Researcher: The target is a four helix bundle protein from Bacteroidota: MDFNQLFRDRTKNFSISIIKSLSSLPYSDALSIIRKQIIRSSTSVAANYRAVARARSEKERFAKICIVVEEIDETQLWLEIIEELGYLSPENILNLKSECEELVKVMTTYKFKLSQNKTE

The starting nanobody is: EVQLVESGGGLVQPGGSLRLSCAASGFTISSAYMSWVRQAPGKGLEWIGRIGIGGFTDYNPSLKSLVTISRDNSKNTLYLQMNSLRAEDTATYYCAKGSGPILPGVNPLDTLDYWGQGTTVTVSS

Predicted structure:
């Protein structure tokens, strides 16, 4: 199975789900700022994951996975803020948070695996 | 006790569509990782895809264009929609319950704990 393609699709689909969920919401100054931040961080997860797959060296691959982990962790923060402010229905925000938490675990595990290769 | 019962299999012509159902009992389908798997005659198991607790789907990239997984939580039922079917899609299709997320380098089939009996799909003119 092509795991790189699976996770490229998965991270892209996650970012699209975030964009769709937030794009229909009424304007406010606070939401405008938060929406821009989470869209940037979640699309950055997808973009940098693609760079992991295309890395030209193990050093480059590790640098890119570190960025992926940072961006998915930041995306998790924005989802927590969105939840506390009540911008999304409880069901929608829990669905997004569930997928985000899985991605945090997955990418953190992958980062750890790549760090093991560097220390041998 | 966990039970999974597939239905909706049968004979379909090439280019046709079919929707398979999987009725779950003994657990709440929205609290689990649910997968579809198929086995063509004389072949090994092929993971098709899954739907996670948050409703996000992941697909085997080789099958992604042919299938859509969904669920109806009020009926505790999982679905597999298949379109543009080909003779090579002839297989027994299984619904399965998993215990955790898909990880890089881990075969998704190794995460599946409970299996249905399967429903047979034949694609033939």
């Amino acid at each position: 199975m092509d795991f790189n393609q699976l996770f490229r699709d998965r991270t892209k689909n996650f970012s699209i789900s975030i964009i769709k969920s937030l794009s229909s919401l009424p304007y406010s100054d606070a939401l405008s700022i938060i929406r821009k931040q989470i869209i940037r961080s979640s699309t950055s997860v997808a973009a940098n994951y693609r760079a992991v797959a295309r890395a030209r060296s193990e050093k480059e691959r590790f640098a890119k996975i570190c960025i992926v982990v940072e961006e998915i962790d930041e995306t998790q923060l924005w989802l927590e803020i969105i939840e506390e402010l009540g911008y999304l229905s409880p069901e929608n925000i829990l669905n997004l948070k569930s997928e985000c938490e899985e991605l945090v675990k997955v990418m953190t595990t992958y980062k750890f695996k790549l760090s093991q290769n560097k220390t041998e | 006790e966990v039970q999974l019962v597939e239905s909706g299999g049968g004979l379909v012509q090439p280019g046709g569509s079919l929707r398979l159902s999987c009725a779950a009992s003994g657990f709440t389908i929205s609290s689990a990782y649910m997968s579809w798997v198929r086995q063509a005659p004389g072949k090994g198991l092929e993971w098709i895809g899954r739907i996670g607790i948050g409703g996000f789907t992941d697909y085997n990239p080789s099958l992604k264009s042919l299938v859509t997984i969904s669920r109806d939580n009020s009926k505790n039922t999982l679905y597999l929609q298949m379109n543009s079917l080909r003779a090579e899609d002839t297989a027994t299709y299984y619904c399965a319950k998993g215990s955790g997320p898909i990880l890089p380098g881990v075969n998704p089939l190794d995460t599946l704990d409970y299996w249905g009996q399967g429903t047979t799909v034949t694609v033939s003119s």

Modeller: None of these binders has been made or assayed, so all structures and binding effects are predictions.

Researcher: Numbering each chain sequentially, what do the binder mutations I53Y in CDR2 and I102V in CDR3 do together?

Modeller: The predicted effect is strongly negative. In the starting design, our baseline, I53 grazes target S98 and I102 rests against target F7. Tyrosine adds bulk and valine shortens a hydrophobic side chain, but the mutant has no reliable placement, and either could be responsible.

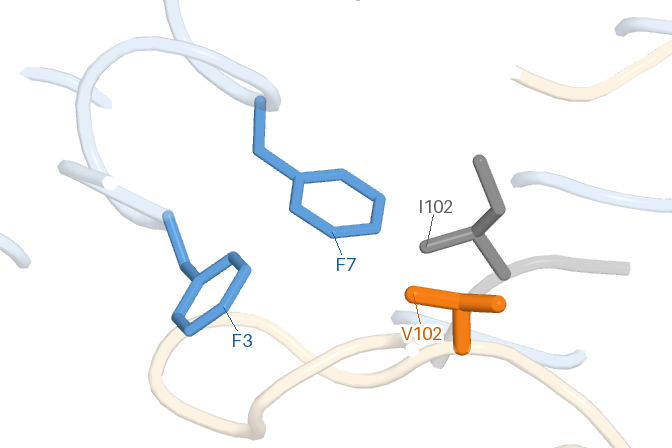
I102V near target F3 and F7, with the old side chain gray, the new one orange and target residues blue. Throughout, dashed lines are the polar contacts of just the one model drawn; the text goes by what most predictions agree on, which may be fewer bonds.

Researcher: What about F56N in CDR2?

Modeller: It is expected to be a much weaker binder. F56 lies against the target's helical residues F14, S17, L96 and E99. Small, polar asparagine probably cannot replace that broad nonpolar contact, though its own position is uncertain.

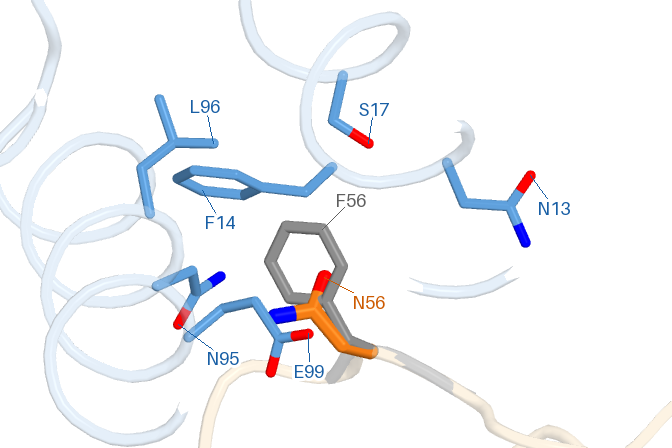
F56N overlaid on the baseline pose, near target F14, S17, L96 and E99.

Researcher: And G54T in CDR2 with P108W in CDR3?

Modeller: That mutant is far less likely to bind, by the model. G54 sits just within reach of target N95 and S98, while P108 meets target M1 and F3. Both replacements are larger and could crowd the interface, but no dependable structure shows whether they do.

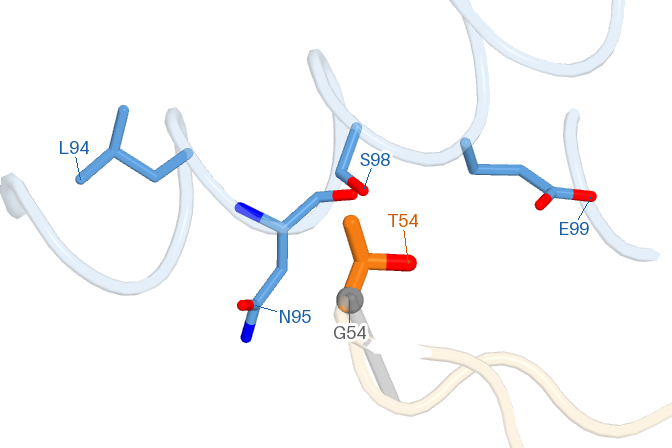
G54T overlaid on the baseline pose, near target N95 and S98.

Researcher: What does G105L do in CDR3?

Modeller: Predicted binding is essentially unchanged, so the baseline keeps glycine. G105 skims target F3, and leucine only brushes F3 and Y110. It apparently buries too little extra surface to matter.

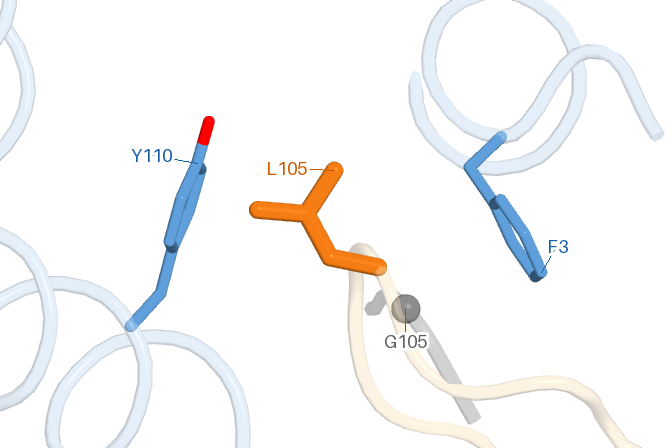
G105L beside target F3 and Y110.

Researcher: How does F56Y fare?

Modeller: It is expected to reduce affinity sharply. Tyrosine keeps the ring but adds a hydroxyl, which needs room and a hydrogen-bond partner when buried. The site by target F14 and L96 may lack these, although the mutant cannot be placed with confidence.

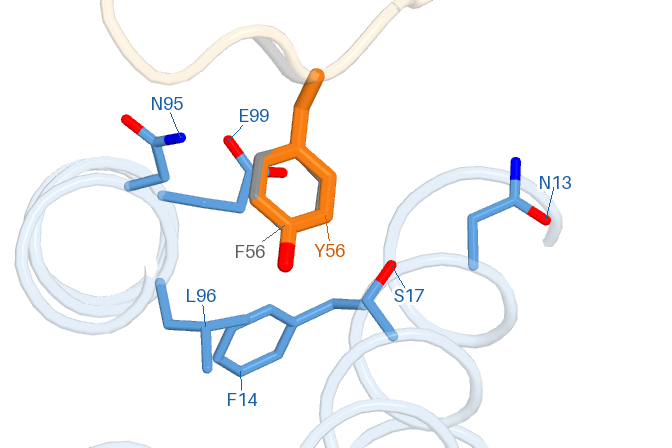
F56Y overlaid on the baseline pose, near target F14, S17, L96 and E99.

Researcher: And I53G by itself?

Modeller: The predicted effect is negative. I53 has only a glancing contact with target S98, and the mutant's arrangement is unresolved, so contacts explain little. Glycine might make CDR2 too flexible.

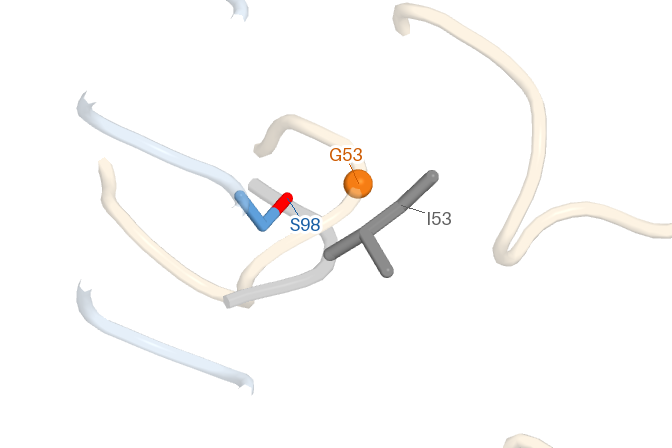
I53G beside target S98.

Researcher: What happens with R50Q in CDR2?

Modeller: A much weaker binder is expected. R50 forms a salt bridge with target E102, while also lying near the positive target R10. Neutral glutamine would remove both attraction and repulsion. No trustworthy pose emerges, but the result suggests that the salt bridge matters more.

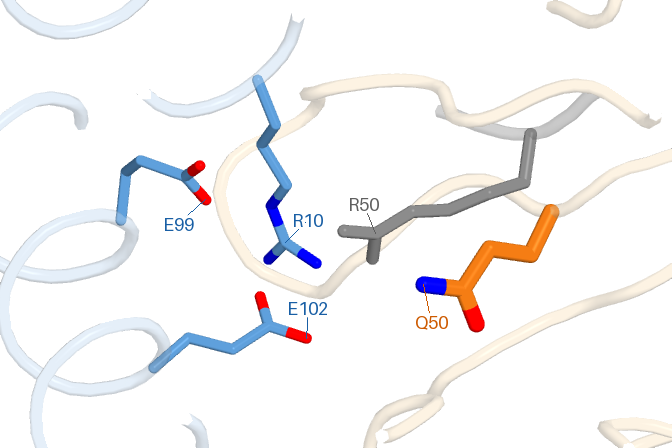
R50Q among target R10, E99 and E102.

Researcher: What about I102W and N107V, both in CDR3?

Modeller: Together they are expected to reduce affinity. Binder I102 contacts target F7, and N107 lightly meets target F3. Tryptophan might be too bulky, or valine might alter the loop, but the mutant's geometry is uncertain and their effects cannot be separated.

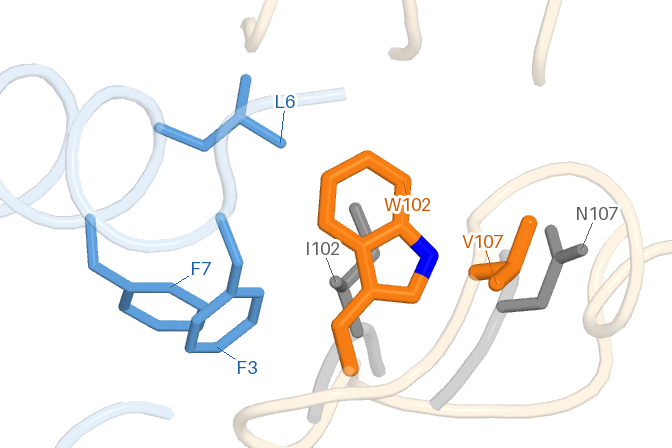
I102W and N107V near target F3, L6 and F7.

Researcher: How does F56L compare with the baseline?

Modeller: By the model, it is far less likely to bind. Leucine remains hydrophobic but lacks the flat ring that spans target F14, S17, L96 and E99. Its new contacts are unclear, but hydrophobicity alone seems insufficient here.

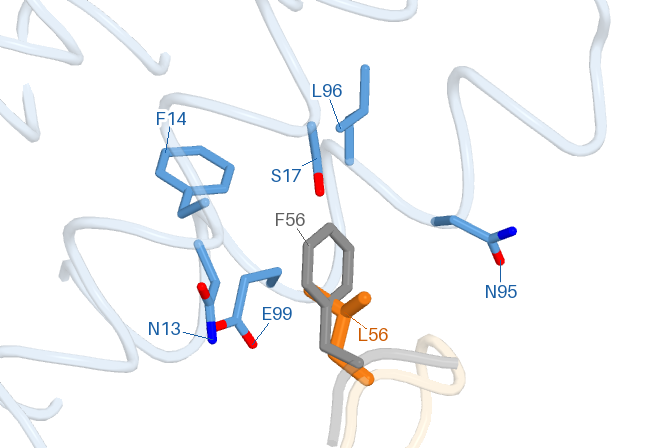
F56L near target F14, S17, L96 and E99.

Researcher: And F56Q combined with P101H in CDR3?

Modeller: The predicted effect is large and negative. Glutamine removes the ring beside target F14, while histidine replaces a rigid proline lying against target E102. The complex is too uncertain to inspect. Losing F56 could suffice, given the earlier mutants, so the effect of P101H is unknown.

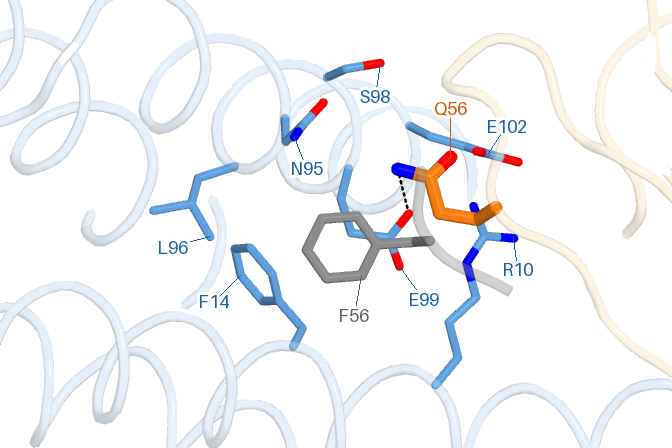
F56Q near target F14, L96 and E99.

Researcher: What does L103F do in CDR3?

Modeller: It is expected to enhance affinity, and this mutant becomes the baseline. Leucine contacts target V106, whereas phenylalanine keeps that contact and also reaches T109. The larger side chain plausibly helps by covering more of the target's surface.

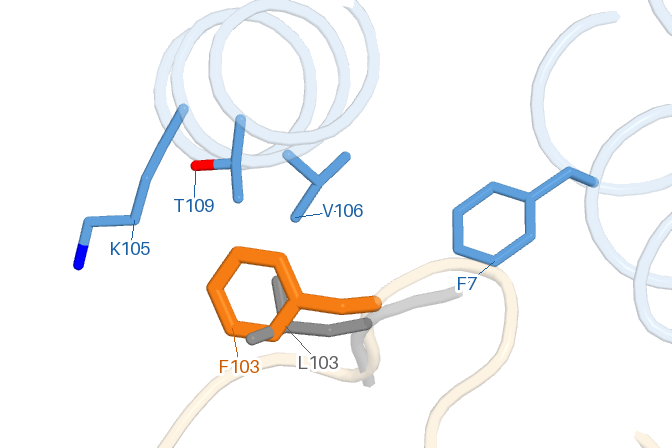
L103F beside target V106 and T109.

Researcher: From there, what about F103I?

Modeller: That is expected to be a weaker binder, so F103 stays. Isoleucine retains target T109 but loses V106, while binder I102 gains a contact with target F3. That gain apparently does not make up for the reduced packing at V106.

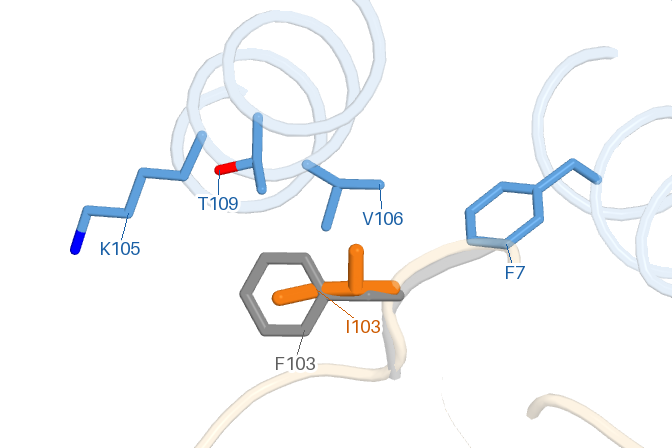
F103I beside target V106 and T109.

Researcher: What does F56K do on this baseline?

Modeller: Affinity is expected to fall steeply. Lysine could in principle pair with target E99, but no reliable pose supports that. A flexible, charged chain is probably a poor substitute for a ring against target F14 and L96.

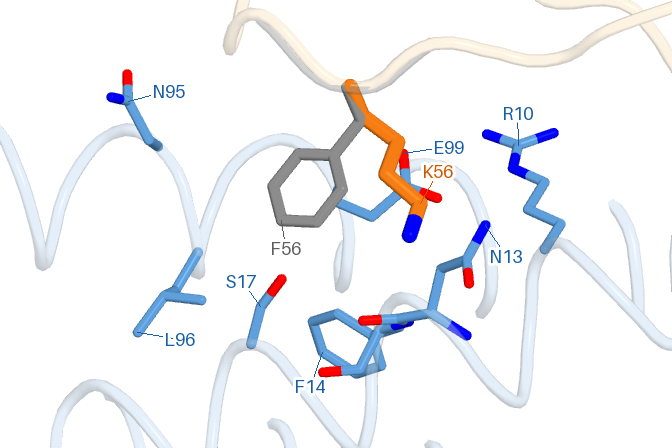
F56K overlaid on the baseline pose, near target F14, L96 and E99.

Researcher: And F56I?

Modeller: The model makes it much less likely to bind. Isoleucine branches close to the backbone and probably cannot reproduce phenylalanine's fit against target F14 and L96. Its placement is unsettled, but as with leucine, shape seems to count.

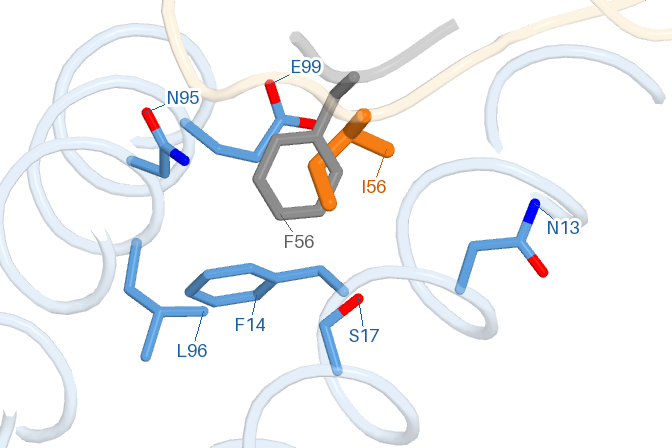
F56I near target F14, S17, L96 and E99.

Researcher: What about F103P together with P104I in CDR3?

Modeller: The predicted effect is positive, and both mutations enter the baseline. P103 gives up phenylalanine's contacts with target V106 and T109 and only grazes F7. I104 keeps the old proline's contacts with target F7, V106 and Y110, and adds M107.

Elsewhere, binder Y33 loses its hydrogen bond to target E102, binder P61 and K64 lose packing against target L6 and D9 respectively, and binder D58 approaches the like-charged target E99. A better hydrophobic fit at 104, perhaps aided by the relocated proline, may outweigh those costs, but neither mutation can be credited alone.

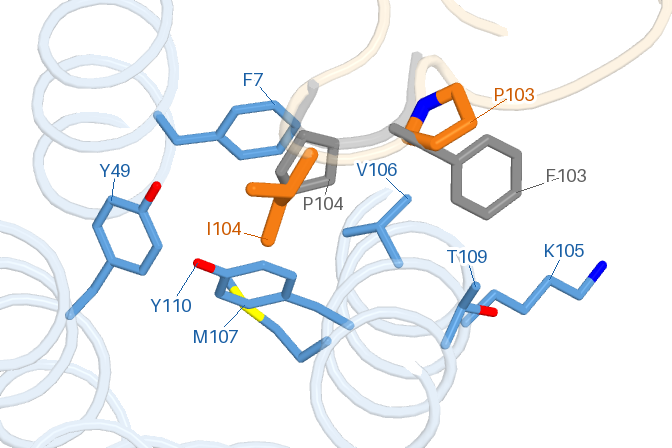
F103P and P104I near target F7, V106, M107, T109 and Y110.

Researcher: How does T111I in CDR3 fare?

Modeller: The predicted effect is about neutral, and T111 stays. Neither threonine nor isoleucine makes a consistent contact with the target, so the added hydrophobicity seems to have nothing to engage.

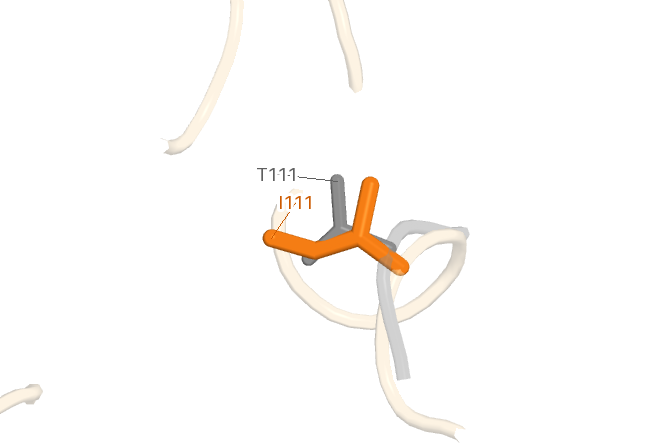
T111I, with no target residue close enough to draw.

Researcher: And G54A in CDR2?

Modeller: It is expected to reduce affinity greatly, so glycine remains. G54 lightly touches target N95 and S98, whereas alanine presses against N95. Binder Y33 regains its hydrogen bond to target E102 and binder D58 moves clear of target E99, yet F56 loses target L96. Even one methyl group may shift CDR2 enough to unseat that ring.

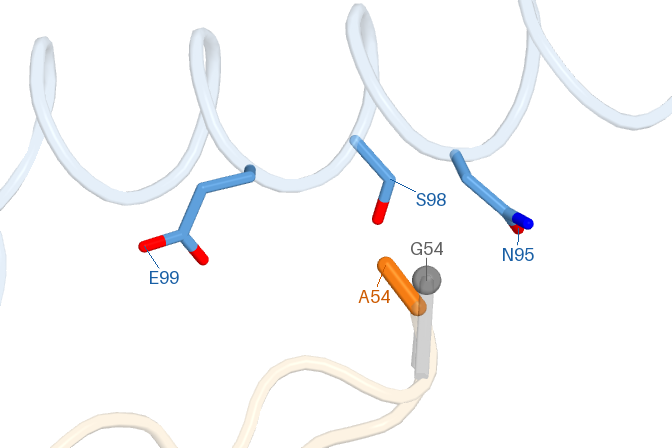
G54A near target N95, S98 and E99.

Researcher: Which design is best overall?

Modeller: The one carrying L103P and P104I relative to the start. It is expected to be a much stronger binder than the starting nanobody, with moderate confidence in its modelled interface. Its sequence is: EVQLVESGGGLVQPGGSLRLSCAASGFTISSAYMSWVRQAPGKGLEWIGRIGIGGFTDYNPSLKSLVTISRDNSKNTLYLQMNSLRAEDTATYYCAKGSGPIPIGVNPLDTLDYWGQGTTVTVSS

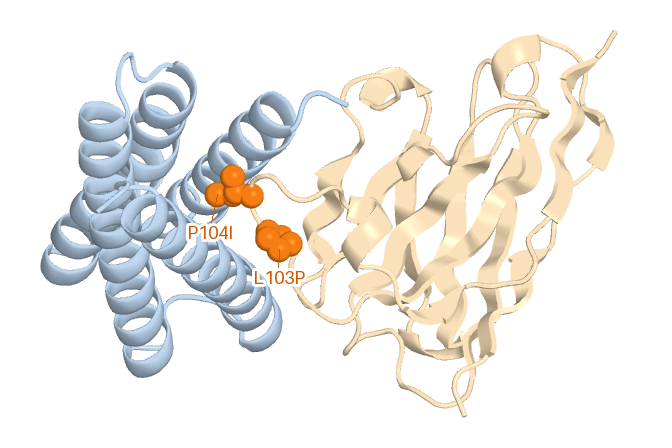
The whole final complex, with the target pale blue, the binder pale orange and the side chains changed by L103P and P104I as orange spheres.

Researcher: What does this target want from a binder?

Modeller: The predictions favor two hydrophobic contact areas supported by salt bridges. In CDR2, they favor phenylalanine at 56 against target F14, S17, L96 and E99, with glycine at 54 and isoleucine at 53. In CDR3, they favor proline at 103 paired with isoleucine at 104, which covers target F7, V106, M107 and Y110.

A positive arginine is favored at binder position 50, where it pairs with target E99 and E102 in the best design. Binder D58 and K64 form salt bridges with target R10 and D9, and binder W47, P61 and P108 cover the target's N-terminal region, though no mutant isolates their contributions.

The predictions argue against replacing F56, even with tyrosine or an aliphatic residue, and against enlarging G54, stripping the side chain from I53 or neutralizing R50. Extra hydrophobicity at binder positions 105 and 111 brings no expected gain.